Researcher: The target is the bacterial transcriptional regulator MntR: MRESGEDYLEAILTLEHEHKAVRLTDIALHLGVTKPSVNRAMKVLQADGYIHQESYGTIELTPKGRLKAAQVFRRHTVLTTFLSSILGVDSETAEAEACRMEHVLSSDTMERLSAFVENSKTQP

The starting antibody Fv is: VH: EVQLVESGGGLVKPGGSLKLSCAASGFTFSSSWMSWVRQTPEKRLELVAHIDDDSSYTYYPDTVKGRFTISRDNAKNTLYLQMSSLKSEDTAMYYCTRLGIRHYDKSYWGQGTTLTVSS VL: DIVMTQSHKFMSTSVGDRVSITCKASQDILIFLAWYQQRPGQSPKLLIYSYFARHTGVPDRFTGSGSGTDFTFTISSVQAEDLAVYYCQQYGKGPYTFGGGTKLEIK

Folding the sequences together gives this model.
């Protein structure tokens, strides 16, 4: 999956959590991109099995798409927690830097970081 | 220094009406999705209304749909809950909340305001 | 709506003990689970989000685990100030819904 595809999946999941029917125009507004760009991305994501485009133009995540979007959210949370809670970076900077970092780390690096962050290092 | 301050609670007879207010500060209210959550005397928590940043979407559970109306004034950083046709079951502490998914560590709860519906 | 079930309404423990509180979702909510602490007379306070992540300032003795439908909140060494009701809450699919709460009592 390319980085832009992950951003689209994250946006769709976010919009679903807000109880909105998810349409191309909603995604375009949310990401600050053009509707034709959204349409091209949706065709790729649908071909890859991440979304369905329902009757009346709504977008729905498949189980595969929903799992992938949740993984993107988890990576963001791990990085934000590491930067803010462990390294002491202020929360606004940690958020911005986590967003930039989450697409460039290797899978192995992310899993190691996730294990470090998710496991308590503090003794009971 | 985020603050959510509720007001307008009180004692009301069944069938009555009341409007709650929530003054927000310390965050960008106009871009935040807001909710009212109530806590019953039995200590159960229940979402009773939700509104997006520009009021284009609202949600109500069936228990209050048609009786409660959430609204906001982004110029005043204020969230509202208009309640009508009140029932004894609506007796609760009402919290103004920001419960978001996008910035999960920035969920906020006010101190609450009490509504009692009693004969 | 997704039903969140906390099977124990109350639990009794002693200072220094390890205690775990469980929460089960009626549908798969993936990672989107939060834990709240409500001390007597206070509003709910977020402790954990994304099933594992501690909110700023939350002590390391509070941990969360699980995924999908089964989640656990653990206090590794209970302190006297941990007397509270603990709630789970899902935000994986609207509307947000809460568990019934588990009251932790300290002997």
């Amino acid at each position: 999956m390319r980085e832009s595809g992950e951003d689209y999946l994250e946006a769709i999941l976010t919009l679903e959590h807000e109880h909105k029917a998810v349409r191309l125009t909603d995604i375009a507004l949310h990401l600050g991109v053009t509707k034709p760009s959204v349409n091209r991305a949706m065709k790729v994501l649908q071909a890859d099995g991440y979304i369905h485009q329902e009757s009346y133009g709504t977008i729905e995540l498949t189980p595969k798409g929903r799992l992938k979007a949740a993984q993107v959210f988890r990576r963001h949370t791990v990085l934000t927690t590491f930067l803010s809670s462990i390294l002491g970076v202020d929360s606004e900077t940690a958020e911005a830097e986590a967003c930039r970092m989450e697409h460039v780390l290797s899978s192995d690096t992310m899993e190691r970081l996730s294990a470090f962050v998710e496991n308590s290092k503090t003794q009971p | 220094e985020v603050q959510l301050v509720e007001s307008g609670g009180g004692l009301v007879k069944p069938g009555g009406s009341l409007k709650l207010s929530c003054a927000a500060s310390g965050f960008t209210f106009s871009s935040s999705w807001m909710s009212w959550v109530r806590q019953t005397p039995e200590k159960r928590l229940e979402l009773v209304a939700h509104i997006d940043d520009d009021s284009s979407y609202t949600y109500y559970p069936d228990t209050v749909k048609g009786r409660f109306t959430i609204s906001r004034d982004n110029a005043k950083n204020t969230l509202y809950l208009q309640m009508s046709s009140l029932k004894s079951e609506d007796t609760a502490m009402y919290y103004c909340t920001r419960l978001g998914i996008r910035h999960y560590d920035k969920s906020y709860w006010g101190q609450g305001t009490t509504l009692t519906v009693s004969s | 709506d997704i039903v969140m079930t906390q099977s124990h309404k109350f639990m009794s423990t002693s200072v220094g003990d390890r205690v775990s509180i469980t929460c089960k979702a009626s549908q798969d909510i993936l990672i989107f689970l939060a834990w709240y602490q409500q001390r007597p007379g206070q509003s709910p306070k977020l402790l954990i989000y994304s099933y594992f992540a501690r909110h700023t300032g939350v002590p390391d003795r509070f941990t969360g685990s699980g995924s999908g439908t089964d989640f656990t909140f653990t206090i590794s060494s209970v302190q006297a100030e941990d007397l509270a009701v603990y709630y789970c809450q899902q935000y994986g699919k609207g509307p947000y819904t809460f568990g019934g709460g588990t009251k932790l009592e300290i002997k």

Modeller: All structures and outcomes here are computed predictions, and none has been tested by experiment.

Researcher: Numbering each chain sequentially, what does G to L at light position 92 do?

Modeller: Predicted affinity falls. Light G92 hydrogen-bonds through its backbone to target H17, and with leucine no reliable pose emerges. Glycine may allow a loop shape that suits this bond, so it stays.

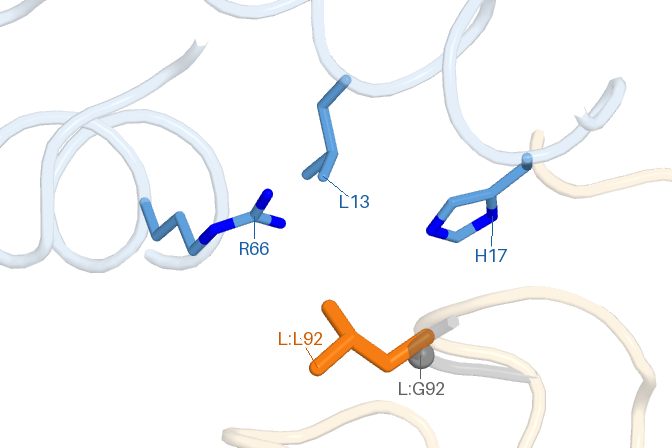
G to L at light 92, with the old residue gray, the new one orange and target L13, H17 and R66 blue. These views use one predicted model apiece and draw its polar contacts as dashes; the description keeps to bonds found in a majority of the models.

Researcher: What about I to F at heavy position 101?

Modeller: This candidate is predicted to bind far more tightly and becomes the best design so far. In CDR-H3, isoleucine rests against target T14, H17 and F73. Phenylalanine keeps those contacts and reaches target L13, while light Y96 gains contact with target H17. The larger ring probably fills this patch better.

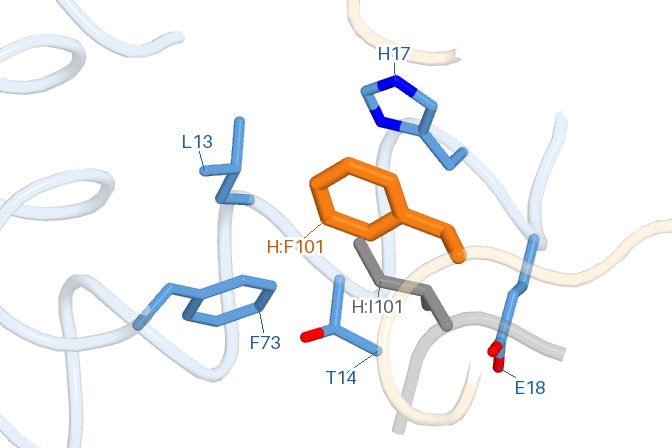
I to F at heavy 101, beside target L13, T14, H17 and F73.

Researcher: And F to A at heavy 101, with L to K at light 30?

Modeller: Computed binding drops sharply, and the antibody cannot be placed with confidence. Alanine removes the new ring, while lysine puts a positive charge where light L30 meets target R66 and A70. Either could be responsible.

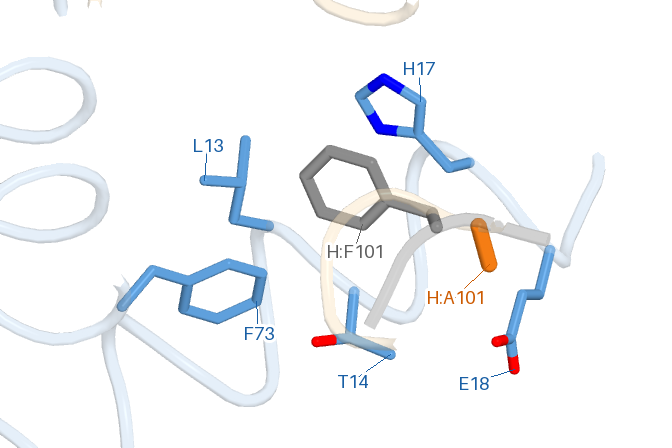
F to A at heavy 101, overlaid on the earlier pose near target L13, H17 and F73.

Researcher: How do F to T at light 32 and F to K at light 52 fare?

Modeller: They score far below the best design so far, with no dependable pose. Light F32 covers target L13, A70 and F73, and light F52 lies against target T77, V78 and E118. Polar replacements probably suit these largely nonpolar contacts poorly.

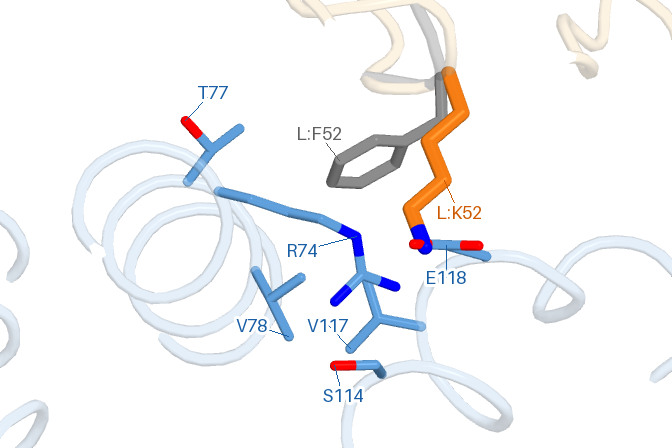
F to K at light 52, overlaid on the earlier pose near target T77, V78 and E118.

Researcher: What comes of L to Y at light 30 and G to A at light 94?

Modeller: Predicted affinity rises, and both carry forward. In CDR-L1, tyrosine keeps leucine's contacts with target R66 and A70 and adds target L67. Light 94 has no lasting contact before or after. Broader packing is a plausible cause, though an effect of alanine on its loop cannot be excluded.

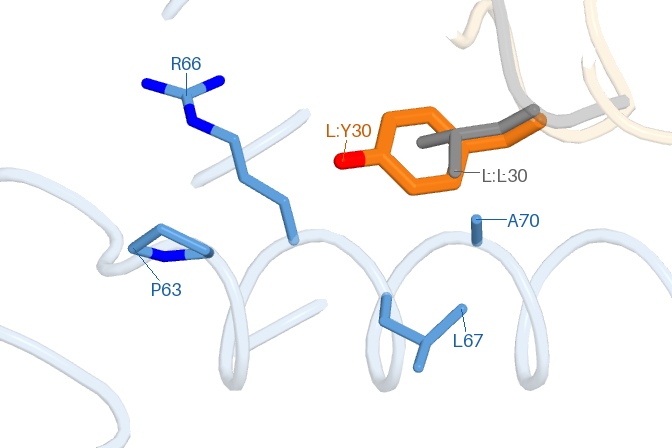
L to Y at light 30, beside target R66, L67 and A70.

Researcher: What about Y to S at both heavy 57 and light 49?

Modeller: The pair is predicted to bind much more weakly, and its pose is uncertain. Heavy Y57 leans on target K20, while light Y49, in the framework, only grazes target T77. The small serines may lose packing or support for neighbouring loops.

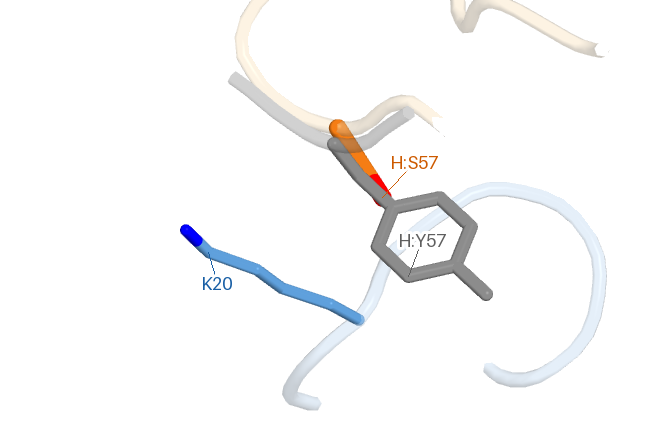
Y to S at heavy 57, overlaid on the earlier pose near target K20.

Researcher: And F to Q at heavy 101, with A to P at light 53?

Modeller: Predicted affinity falls steeply, leaving no trustworthy pose. A polar amide replaces the ring against target L13, T14, H17 and F73. Light A53 only brushes target T77 and T81, but proline could distort CDR-L2, so the cause remains open.

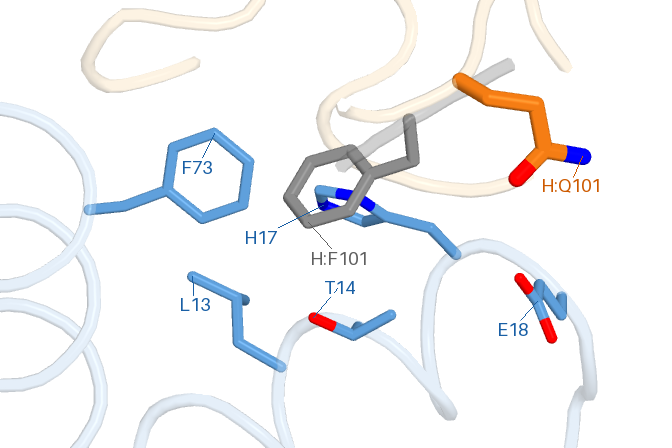
F to Q at heavy 101, beside target L13, T14, H17 and F73.

Researcher: What happens with W to G at heavy 33 and I to F at light 31?

Modeller: Computed binding goes up, and both substitutions are kept. Glycine gives up tryptophan's packing against target H17, E18 and H19 and its hydrogen bond to the E18 backbone. Light 31 shifts from target F73 and R74 to A70, Q71 and R74. Light Y51 also gains packing against target R74, and light F52 against target T81. These gains may outweigh the loss, but neither substitution is tested alone.

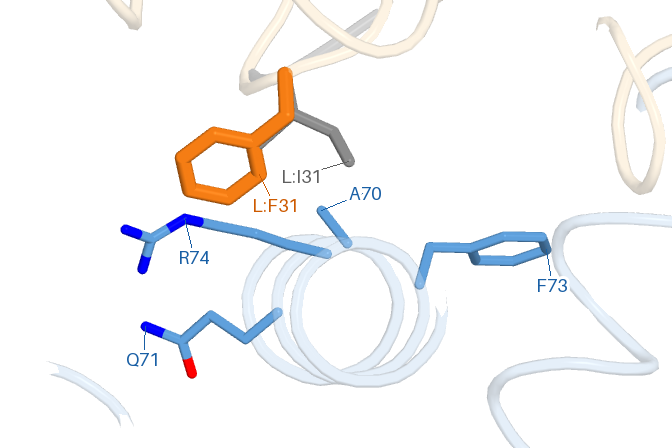
I to F at light 31, beside target A70, Q71, F73 and R74.

Researcher: How about H to T at heavy 50 and Y to N at light 91?

Modeller: That candidate scores far below the best design so far. The contacts do not explain it: heavy 50 has no stable contact either way, light 91 keeps its backbone hydrogen bond to target H17, and heavy R102 even gains contact with target H76. The original side chains may brace the antibody's loops.

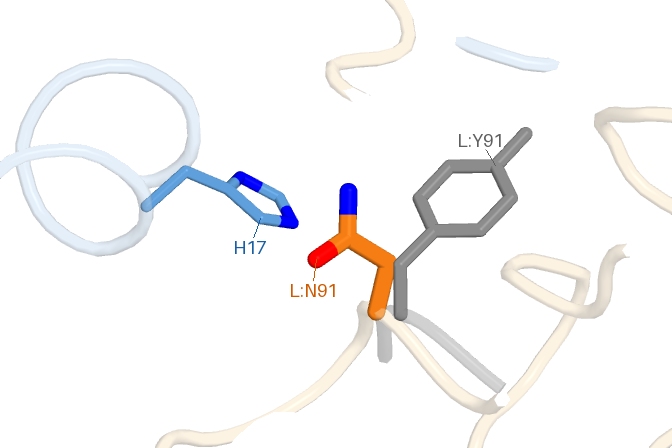
Y to N at light 91, beside target H17.

Researcher: And F to L at light 32, with Y to H at light 51?

Modeller: Computed binding goes down a long way. Leucine only skims target L13, A70 and F73, where phenylalanine sits snugly. Histidine loses tyrosine's hydrogen bonds to target R74 and E118 and hardly reaches either. The bond from light G92 to target H17 also disappears. Both replacements may be too short.

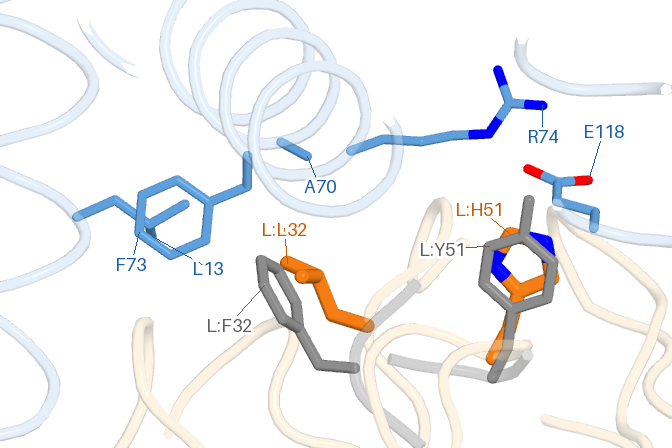
F to L at light 32 and Y to H at light 51, with target L13, A70, F73, R74 and E118.

Researcher: What does G to L at light 92 do in the current design?

Modeller: It is predicted to bind far more weakly. Leucine reaches target R66, but light Y30 loses that contact, and the backbone bonds from light 91 and 92 to target H17 both vanish. New heavy-chain contacts with target E18, H19 and K20 apparently cannot compensate. The added bulk probably displaces CDR-L3.

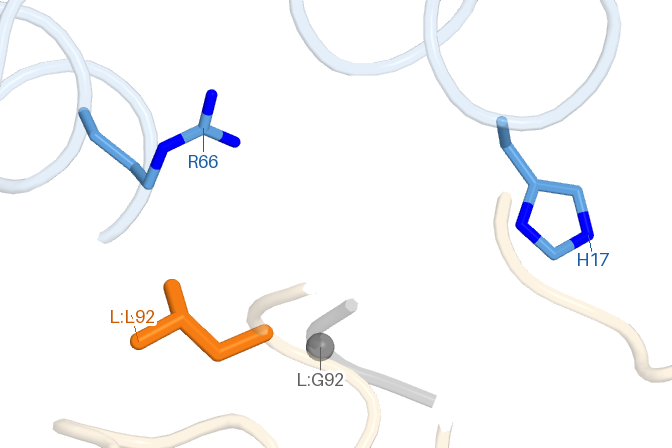
G to L at light 92, beside target H17 and R66.

Researcher: What about S to N at heavy 56 and Y to F at light 51?

Modeller: Predicted affinity falls. Heavy 56 makes no consistent contact in either form. Without its hydroxyl, light 51 still touches target E118 but no longer hydrogen-bonds to it or to target R74. That is the likelier cause, though light R54 and D60 also lose contacts with the target's tail.

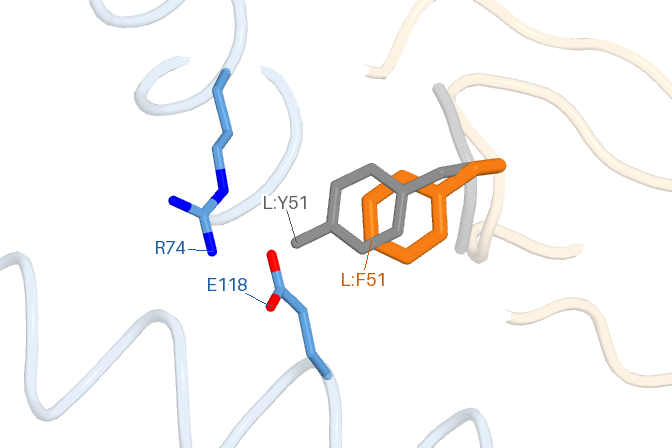
Y to F at light 51, beside target R74 and E118.

Researcher: And F to L at heavy 101, with F to I at light 31?

Modeller: Computed binding drops greatly. Leucine holds target H17 and F73 but misses L13 and T14. Isoleucine trades target A70 and Q71 for F73, keeping R74. Nonpolar character alone seems insufficient, although the two effects cannot be separated.

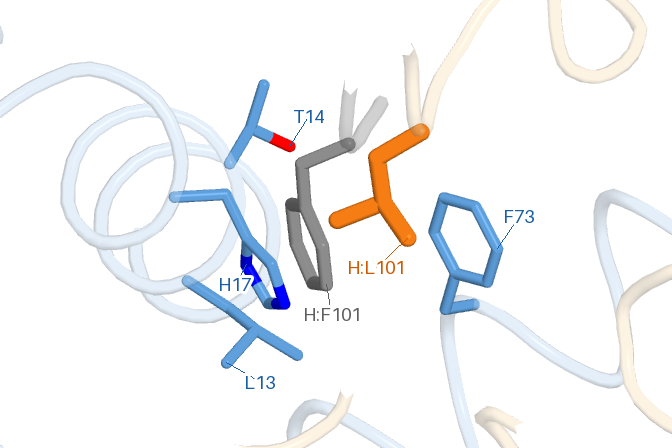
F to L at heavy 101, beside target L13, T14, H17 and F73.

Researcher: How do F to Q at light 31 and R to P at light 54 fare?

Modeller: Predicted affinity is about unchanged, and neither is adopted. Glutamine stays against target R74 and hydrogen-bonds to the target A70 backbone, perhaps offsetting the ring's lost packing. Proline exchanges arginine's bond to the target S120 backbone for contact with target K121.

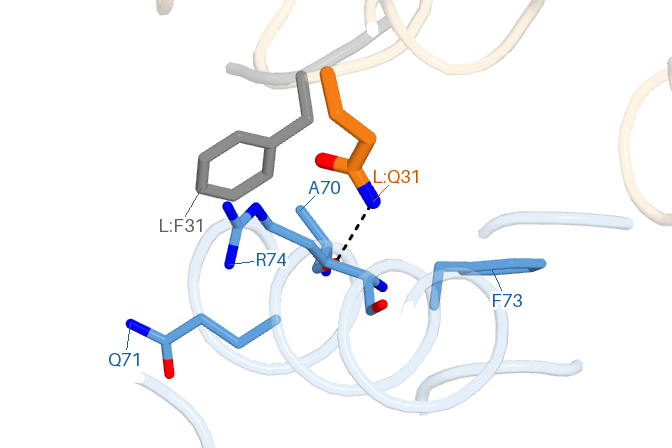
F to Q at light 31, beside target A70, Q71 and R74.

Researcher: What if F to Q at light 31 comes with D to S at heavy 52?

Modeller: It scores roughly level with the best design so far, which stays. Glutamine repeats its contacts with target A70 and R74. Heavy D52 only grazes target E18 and H19, and serine just E18. Both positions appear to allow some variation.

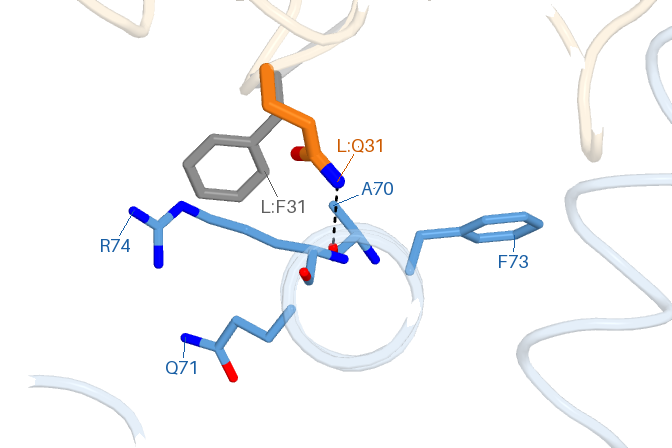
F to Q at light 31, with target A70, Q71, F73 and R74.

Researcher: And R to Y at heavy 102, with K to S at light 93?

Modeller: Predicted affinity falls sharply. Tyrosine keeps arginine's contact with target F73 and adds T14, but cannot form its salt bridge to target E10. Light 93 loses only a glancing contact with target H17, so the missing charge pair is the stronger suspect.

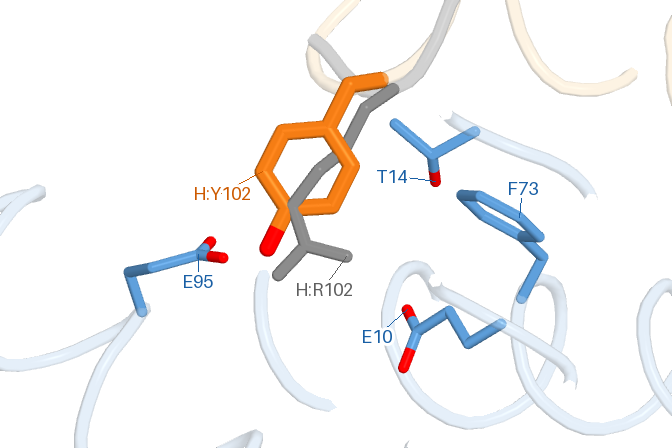
R to Y at heavy 102, beside target E10, T14 and F73.

Researcher: What about Y to K at light 30 and F to Y at light 52?

Modeller: This candidate is predicted to bind much more weakly, with no reliable pose. Lysine replaces the ring against target R66, L67 and A70 and may repel the arginine. Tyrosine adds a hydroxyl that may fit poorly among target T77, V78, T81 and E118. Either could account for the drop.

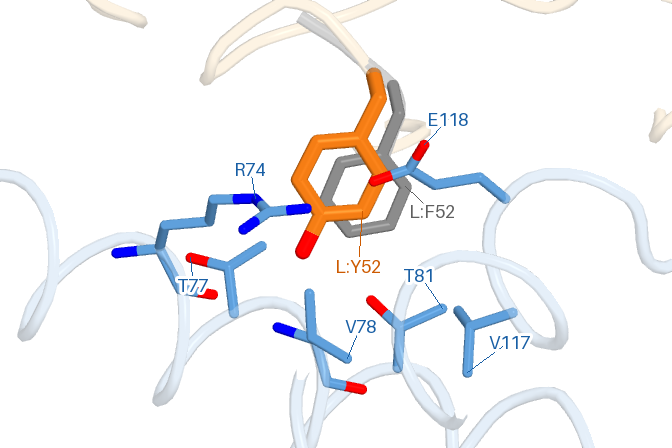
F to Y at light 52, overlaid on the earlier pose near target T77, V78, T81 and E118.

Researcher: Which design is best overall?

Modeller: The one carrying heavy G33 and F101 with light Y30, F31 and A94, which is predicted to bind far more tightly than the start: VH: EVQLVESGGGLVKPGGSLKLSCAASGFTFSSSGMSWVRQTPEKRLELVAHIDDDSSYTYYPDTVKGRFTISRDNAKNTLYLQMSSLKSEDTAMYYCTRLGFRHYDKSYWGQGTTLTVSS VL: DIVMTQSHKFMSTSVGDRVSITCKASQDIYFFLAWYQQRPGQSPKLLIYSYFARHTGVPDRFTGSGSGTDFTFTISSVQAEDLAVYYCQQYGKAPYTFGGGTKLEIK

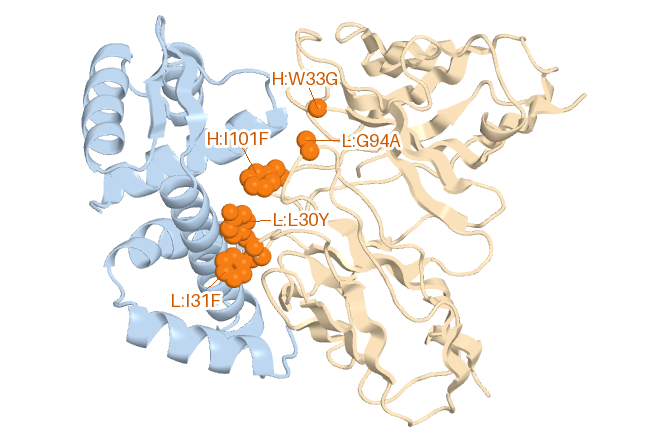
The final complex, with the target pale blue, the binder pale orange and side chains that differ from the start as orange spheres.

Researcher: What does this target want from a binder?

Modeller: The predictions favor aromatic rings along its helices: heavy F101 against target L13, T14, H17 and F73, light F32 against target L13, A70 and F73, light Y30 by target L67, and light F52 by target T77 and V78. Only heavy F101 is supported by a lone substitution; the rest are inferred from pairs.

Around these, they favor polar anchors: heavy R102 paired with target E10, the light Y51 hydroxyl bonded to target R74 and E118, and glycine at light 92, whose backbone meets target H17. Light 31 appears to accept phenylalanine or glutamine, and heavy 33 can do without tryptophan, at least alongside light F31.

They argue against bulk at light 92 and, less certainly, against smaller or polar replacements for those core rings, lysine near target R66, and changing heavy H50 with light Y91 or heavy Y57 with light Y49.